# Side-chain swaps in a minibinder against phosphopantothenoylcysteine decarboxylase

The starting design is a 75-residue minibinder that lays two helices against phosphopantothenoylcysteine decarboxylase from a seed plant. Every structure and binding outcome described here comes from computational prediction, not from measurement.

Target sequence: MATMECTPPERELVQSNLQTGKPHVLLAATGSVAAIKFENLCRSFSEWADVRAVATKSALHFIDKASLPKDVILYTDDDEWSSWKKIGDDVLHIELRKWADLMVIAPLSANTLAKISGGLCDNLLTCIVRAWDFSKPLFVAPAMNTLMWNNPFTERHLNLITELGISLIPPITKRLACGDYGNGAMAEPSIIYSTVRLSFSQSILNGS

Starting binder sequence: GAAEYARRTERAMREMIQILVDTMDAAGVTSKRERNSLKVGLVQALVAMAELPSFDPDRVDKPGVVRDFLRRAAQ

Backbone model:
Amino acid sequence: MATMECTPPERELVQSNLQTGKPHVLLAATGSVAAIKFENLCRSFSEWADVRAVATKSALHFIDKASLPKDVILYTDDDEWSSWKKIGDDVLHIELRKWADLMVIAPLSANTLAKISGGLCDNLLTCIVRAWDFSKPLFVAPAMNTLMWNNPFTERHLNLITELGISLIPPITKRLACGDYGNGAMAEPSIIYSTVRLSFSQSILNGS
Amino acid sequence: GAAEYARRTERAMREMIQILVDTMDAAGVTSKRERNSLKVGLVQALVAMAELPSFDPDRVDKPGVVRDFLRRAAQ
């Protein structure tokens, strides 16, 4: 695993300054049946990073909150309003964007893809993206029905977000219960995790 | 041990990713979408390759792996 160059100045200070800074990873889920795999992503990333999670209202139908790792905080739209107390406090979406070293949206639904490509910010997740610092990596793993994946809007929206610098982890082809093949299934969690981890360290080392 | 093997494997993967980046630069590939697709595609191929029992990070033909990937991607 690639590490940042570090020059220790003093024995005591070196121990304090060399504390292993795990990356701060913001994992997000949107409304797709693929969100049943979200706990696997949280677990995998927790081995490498400090993880905080965000879920859209529709994603919550597929996520078992009790199954998430205990050290992963899950934020929802309700948390934005309940945590703000006075003028001068950071709103939650700003706090999370400042905290994160990188973000991963997996699954990314067709609906949220459209919202991001158009700059809409009507929920916690889309507000985070609308305030995102694009010098930091943002990965998306789309998940949608094959007919939605093949729709011309999908290609248009994917082009828009990749021009912003968002990294696309393409969906895979899977055999459906009817015997046909579907092209919009989310990439496997292990592939998402490995892609992000290898790409993030590459970005730090190369400045890309 | 196992940790050292993992570090050598990751190092080999990063070297192959750098070979891809250099190749895209030399070939004038400037499209952000195309560069992203190639980088992610190579990473996926490398992860699959590293799971094979025959994989050896110290013996892998790094330029060859990238070249073969690019040939397949051009299909």

The binder's first helix, from Glu10 to Gln18, meets a target helix around Arg197, Leu198 and Gln202. Its second helix sets Lys32 and Arg33 near the target's Thr162 and Glu163, passes a target strand using Asn36, and reaches the target's Ile191, Thr195 and Leu198. Each candidate is compared with the baseline, the best design so far.

## 1. Glu10 to Tyr

The binder's Glu10 forms a salt bridge with the target's Arg197 and rests against Leu198. What happens when an aromatic ring replaces the charge?

Result: Computed binding stays about level, and Glu10 remains. Tyrosine touches both target residues and hydrogen-bonds to Ser201 and the Arg197 backbone, which may offset the lost salt bridge.

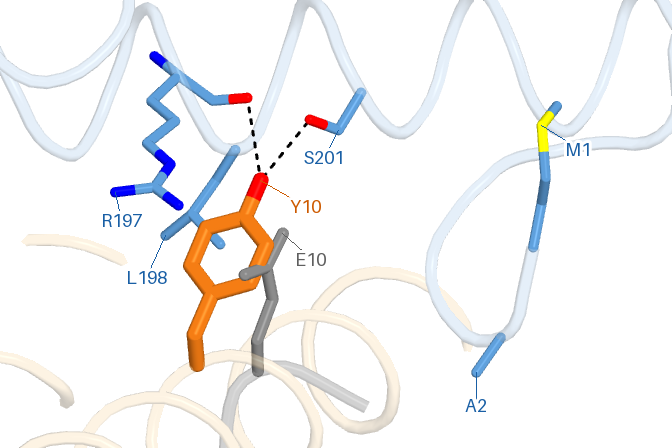
Glu10 to Tyr, with the old side chain in gray, the new one in orange and target residues, including Arg197, Leu198 and Ser201, in blue. Here and below, any dashes link polar atoms that lie close in one sampled model; only those that persist from model to model count as bonds in the text.

## 2. Val43 to Ile

Val43, on the binder's second helix, sits against the target's Thr195 and Leu198. Does one more carbon matter?

Result: The modelled interaction gets much stronger, and Ile43 enters the baseline. It touches the same two residues, so the gain probably comes from filling the space between them more fully.

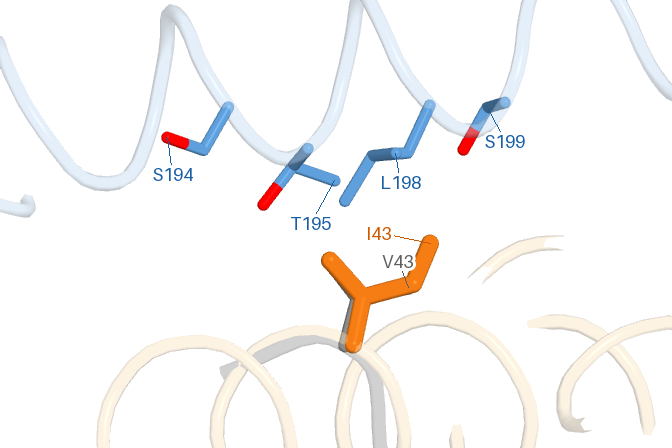
Val43 to Ile beside the target's Ser194, Thr195, Leu198 and Ser199.

## 3. Lys32 to Arg

The binder's Lys32 lies against the target's Thr162 and Glu163, hydrogen-bonding to the latter's backbone. How does a different positive residue fare?

Result: This candidate ranks far lower, so Lys32 stays. Arginine instead contacts the target's Phe134 and bonds to its backbone, while the binder's first helix loses contacts with Leu198 and Asn206 on the target. The bulkier tip may favor a shifted pose.

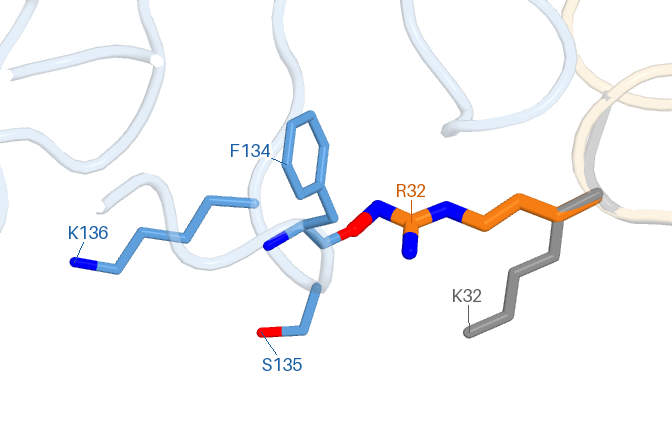
Lys32 to Arg near the target's Phe134, Ser135 and Lys136, with the old binder laid onto the new pose.

## 4. Arg33 to Ile

The binder's Arg33 makes a salt bridge with the target's Glu155, hydrogen-bonds to Asn159 and touches Thr162. What does a branched hydrocarbon do here?

Result: Computed binding goes down sharply, and the swap is dropped. The binder can no longer be placed reliably, plausibly because isoleucine offers this polar, acidic patch neither charge nor hydrogen bonds.

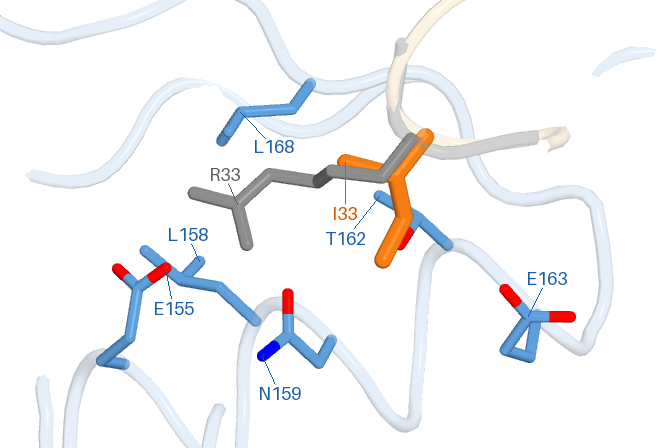
Arg33 to Ile, laid onto the earlier design's pose, near the target's Glu155, Asn159 and Thr162.

## 5. Ile43 to Asn

The binder's Ile43 nestles against the target's Thr195 and Leu198. How does a polar side chain of similar size compare?

Result: The modelled interface deteriorates badly, and Ile43 is kept. No dependable pose emerges. A likely cause is the cost of burying an amide against leucine without good hydrogen-bond partners.

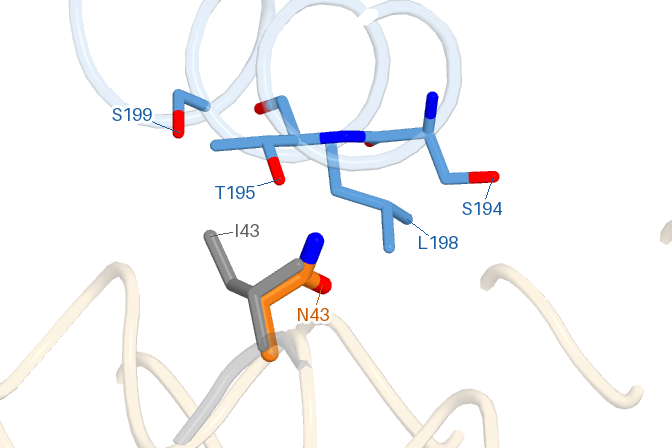
Ile43 to Asn, laid onto the earlier design's pose, beside the target's Thr195 and Leu198.

## 6. Asn36 to Leu

The binder's Asn36 touches Ser167 and Leu168 on the target strand and hydrogen-bonds to the Leu168 backbone. What follows when a similarly shaped nonpolar group replaces it?

Result: The candidate ranks much lower, leaving Asn36 in place. Its position on the target is uncertain. Leucine's side chain cannot hydrogen-bond, so the strand's backbone may be left without a partner.

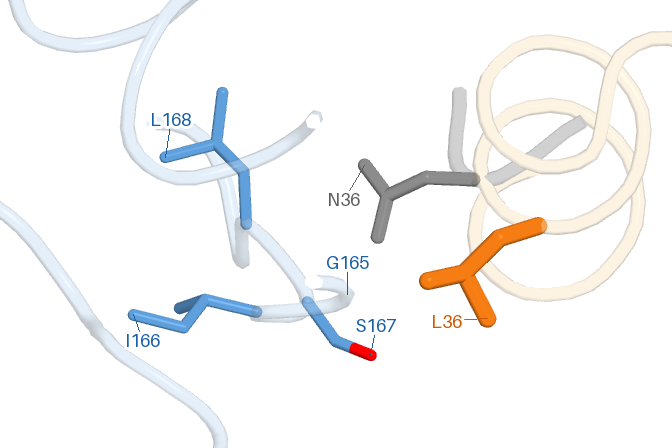
Asn36 to Leu with the target's Gly165, Ile166, Ser167 and Leu168.

## 7. Val47 to Glu

In the baseline, the binder's Val47 only grazes the target's Ser194 and Leu198. What is the effect of a longer, charged residue?

Result: The modelled interaction gets weaker, and Val47 stays. Glutamate hydrogen-bonds to Ser194, and contacts around the binder's Lys32 and Arg33 rearrange, while its Met13 and Arg14 lose links to the target's Leu198. The new bond may not repay the cost of partly burying a charge.

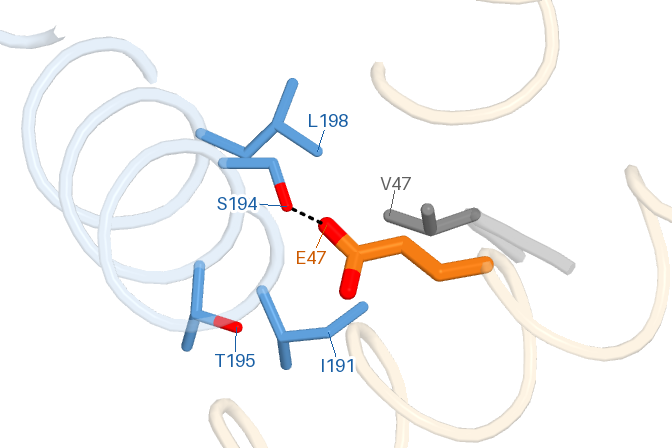
Val47 to Glu near the target's Ile191, Ser194, Thr195 and Leu198.

## 8. Arg33 to Lys

The binder's Arg33 still engages the target's Glu155, Asn159 and Thr162. How does the same charge behave on a slimmer side chain?

Result: Computed binding goes up, and Lys33 joins Ile43 in the baseline. Lysine keeps the Asn159 and Thr162 contacts without the salt bridge. The binder's Asn36 gains hydrogen bonds to the target's Ser167 and Gly165 backbone, although Met13 and Arg14 let go of the target's Leu198. Lysine perhaps lets the second helix settle better along the strand.

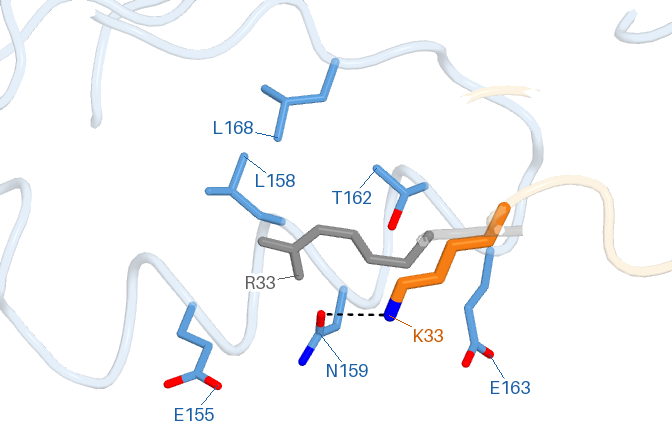
Arg33 to Lys among the target's Glu155, Asn159, Thr162 and Glu163.

## 9. Gln18 to Thr

The binder's Gln18 now hydrogen-bonds to the target's Asn206. Does shortening this polar residue make a difference?

Result: The ranking hardly moves, so Gln18 is retained. Threonine bonds to the target's Gln202 instead, apparently trading one hydrogen bond for a comparable one.

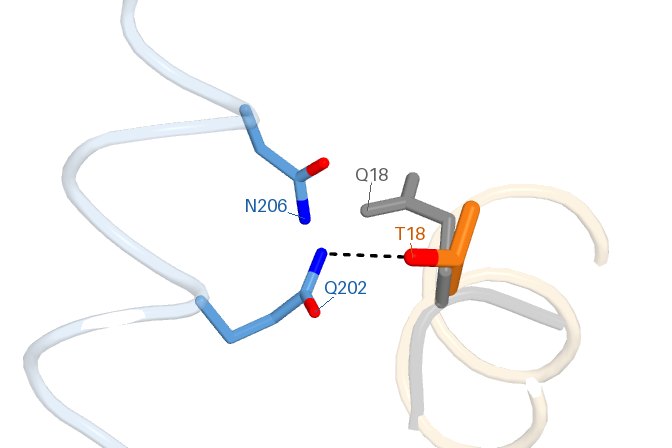
Gln18 to Thr with the target's Gln202 and Asn206.

## 10. Lys33 to Glu

The binder's Lys33 hydrogen-bonds to the target's Asn159 and leans on Thr162. What does reversing its charge do?

Result: The modelled interaction becomes far weaker, and Lys33 stays. The prediction finds no convincing placement. Repulsion from the target's Glu155 and Glu163 is a reasonable inference, since both positive residues outperform isoleucine and glutamate here.

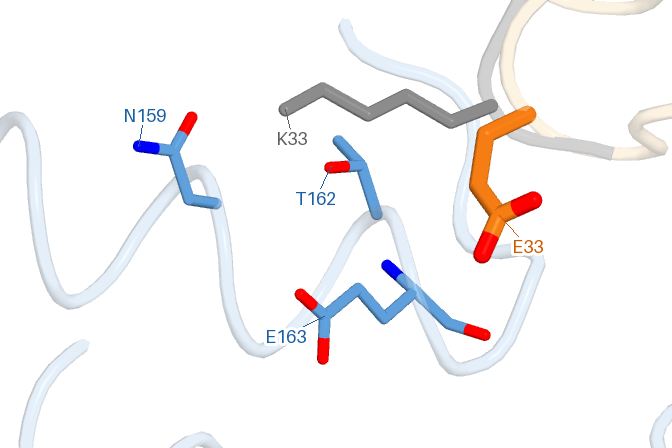
Lys33 to Glu beside the target's Asn159, Thr162 and Glu163.

## 11. Ile43 to Glu

The binder's Ile43 now contacts the target's Ser199 as well as Thr195 and Leu198. How does an acid fare among these neighbors?

Result: Computed binding drops steeply, and the baseline is unchanged. The pose is unresolved. As with asparagine, the site seems to disfavor a polar group, despite the nearby hydroxyls.

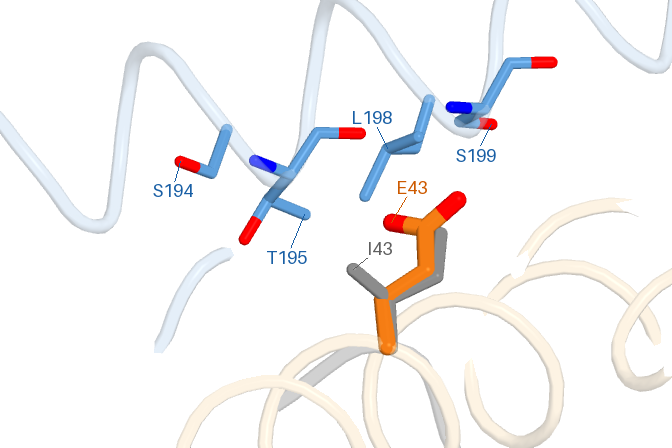
Ile43 to Glu, laid onto the earlier design's pose, near the target's Thr195, Leu198 and Ser199.

## 12. Val40 to Tyr

The binder's Val40 rests on the target's Thr195. What happens with a much larger side chain?

Result: This candidate ranks far below the baseline and is set aside. It has no trustworthy pose, possibly because the ring cannot fit where the target's helix and strand run together.

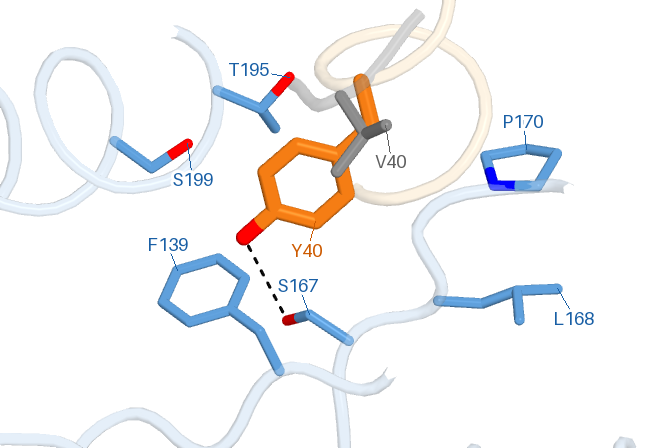
Val40 to Tyr with the target's Phe139, Ser167, Pro170 and Thr195.

## 13. Lys39 to Ile

In the baseline, the binder's Lys39 lies along the target's Ser199 and hydrogen-bonds to Gln202 and Ser203. How does a shorter, nonpolar residue compare?

Result: The modelled interface deteriorates greatly, so Lys39 remains. Isoleucine just brushes Ser199 and makes neither bond, and the binder's Asn36 loses its packing against the target's Ser167. Lysine's reach and polar tip probably both matter.

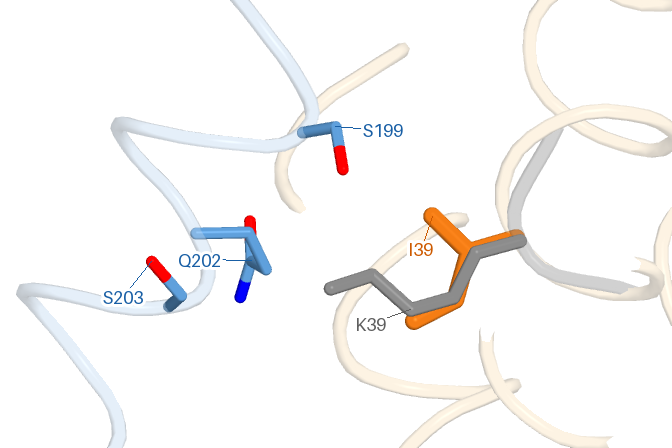
Lys39 to Ile beside the target's Ser199, Gln202 and Ser203.

## 14. Arg14 to Leu

The binder's Arg14 hydrogen-bonds to the target's Ser201 and lies close to Arg197. What comes of placing leucine here?

Result: The modelled interface improves greatly, and Leu14 is carried forward. Leucine fits against the target's Ser201 and Gln202, and the binder's Met13 regains contact with Leu198. Added packing and relief of repulsion between the arginines likely outweigh the lost hydrogen bonds, including one from the binder's Lys39 to the target's Ser203.

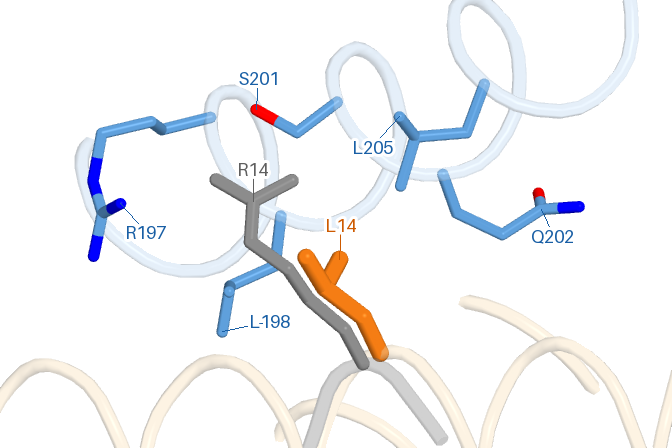
Arg14 to Leu near the target's Arg197, Leu198, Ser201 and Gln202.

## 15. Val40 to Asn

The binder's Val40 still touches the target's Thr195. What does a compact polar residue do in its place?

Result: Computed binding goes far down, and Val40 is kept. The binder's placement becomes unreliable. Together with the tyrosine result, this suggests a preference for a side chain that is both small and nonpolar.

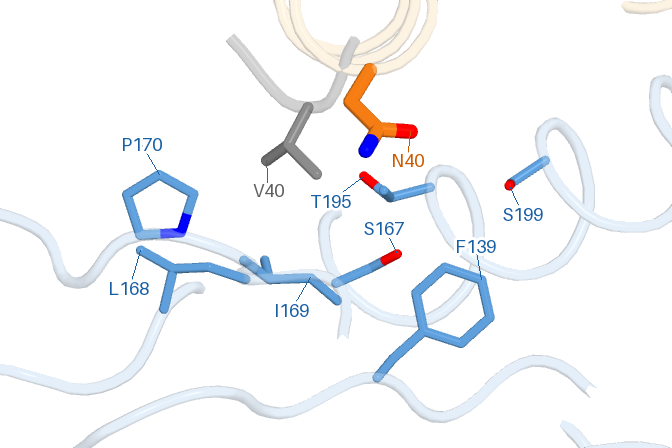
Val40 to Asn with the target's Phe139, Ile169, Pro170 and Thr195.

## 16. Glu10 to Asp

The binder's Glu10 pairs with the target's Arg197 and touches Leu198. Does the length of the acid matter?

Result: The modelled interaction is essentially unchanged, and Glu10 stays. Aspartate keeps the salt bridge and gives up the Leu198 contact. Since tyrosine also ranks about the same, this position appears tolerant.

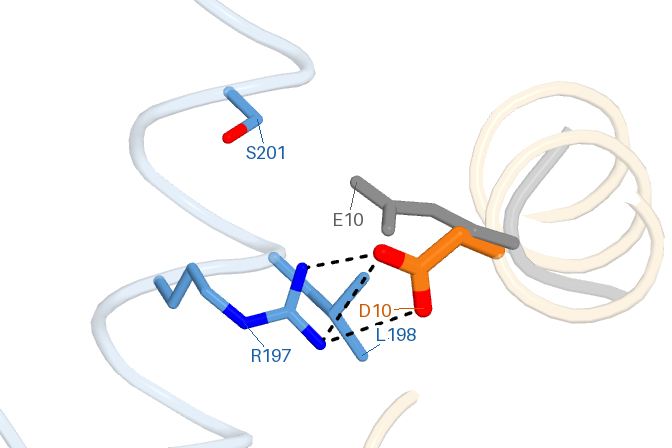
Glu10 to Asp beside the target's Arg197, Leu198 and Ser201.

## What this target wants from a binder

The best design combines Val43 to Ile, Arg33 to Lys and Arg14 to Leu. It ranks far higher than the start, and its interface is predicted with confidence.

Final binder sequence: GAAEYARRTERAMLEMIQILVDTMDAAGVTSKKERNSLKVGLIQALVAMAELPSFDPDRVDKPGVVRDFLRRAAQ

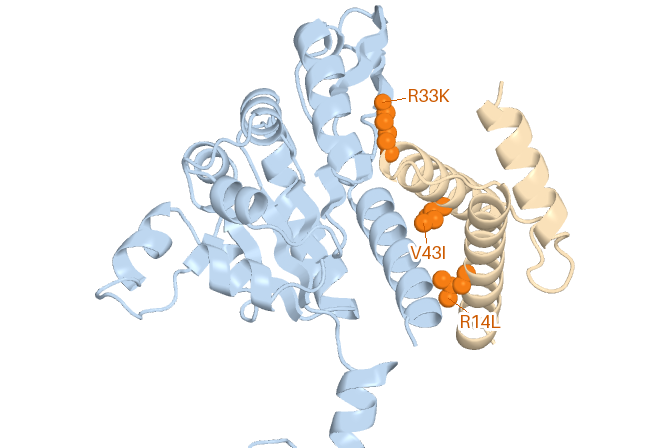
The whole final complex, with the target in pale blue, the binder in pale orange and the side chains that differ from the start as orange spheres.

The predictions favor a closely fitted nonpolar center on the binder's second helix: isoleucine at 43 against the target's Thr195, Leu198 and Ser199, and a small valine at 40. On the first helix they favor leucine over arginine at 14, near the target's Arg197, with the binder's Met13 and Ile17 adding packing against Leu198.

Around this center, they favor specific polar residues in the binder. Asn36 hydrogen-bonds along the target strand, Lys39 reaches the target's Ser199 and Gln202, and Lys33 brings a positive charge to the acidic patch around the target's Asn159. Binder positions 10 and 18 accept the alternatives tried.

The swaps to avoid, by these predictions, are polar residues at binder positions 40 and 43, a large ring at 40, nonpolar residues at 33, 36 and 39, and an acid at 33 or 47. Even a swap that preserves charge depends on its setting: arginine ranks lower than lysine at 33, and far lower at 32.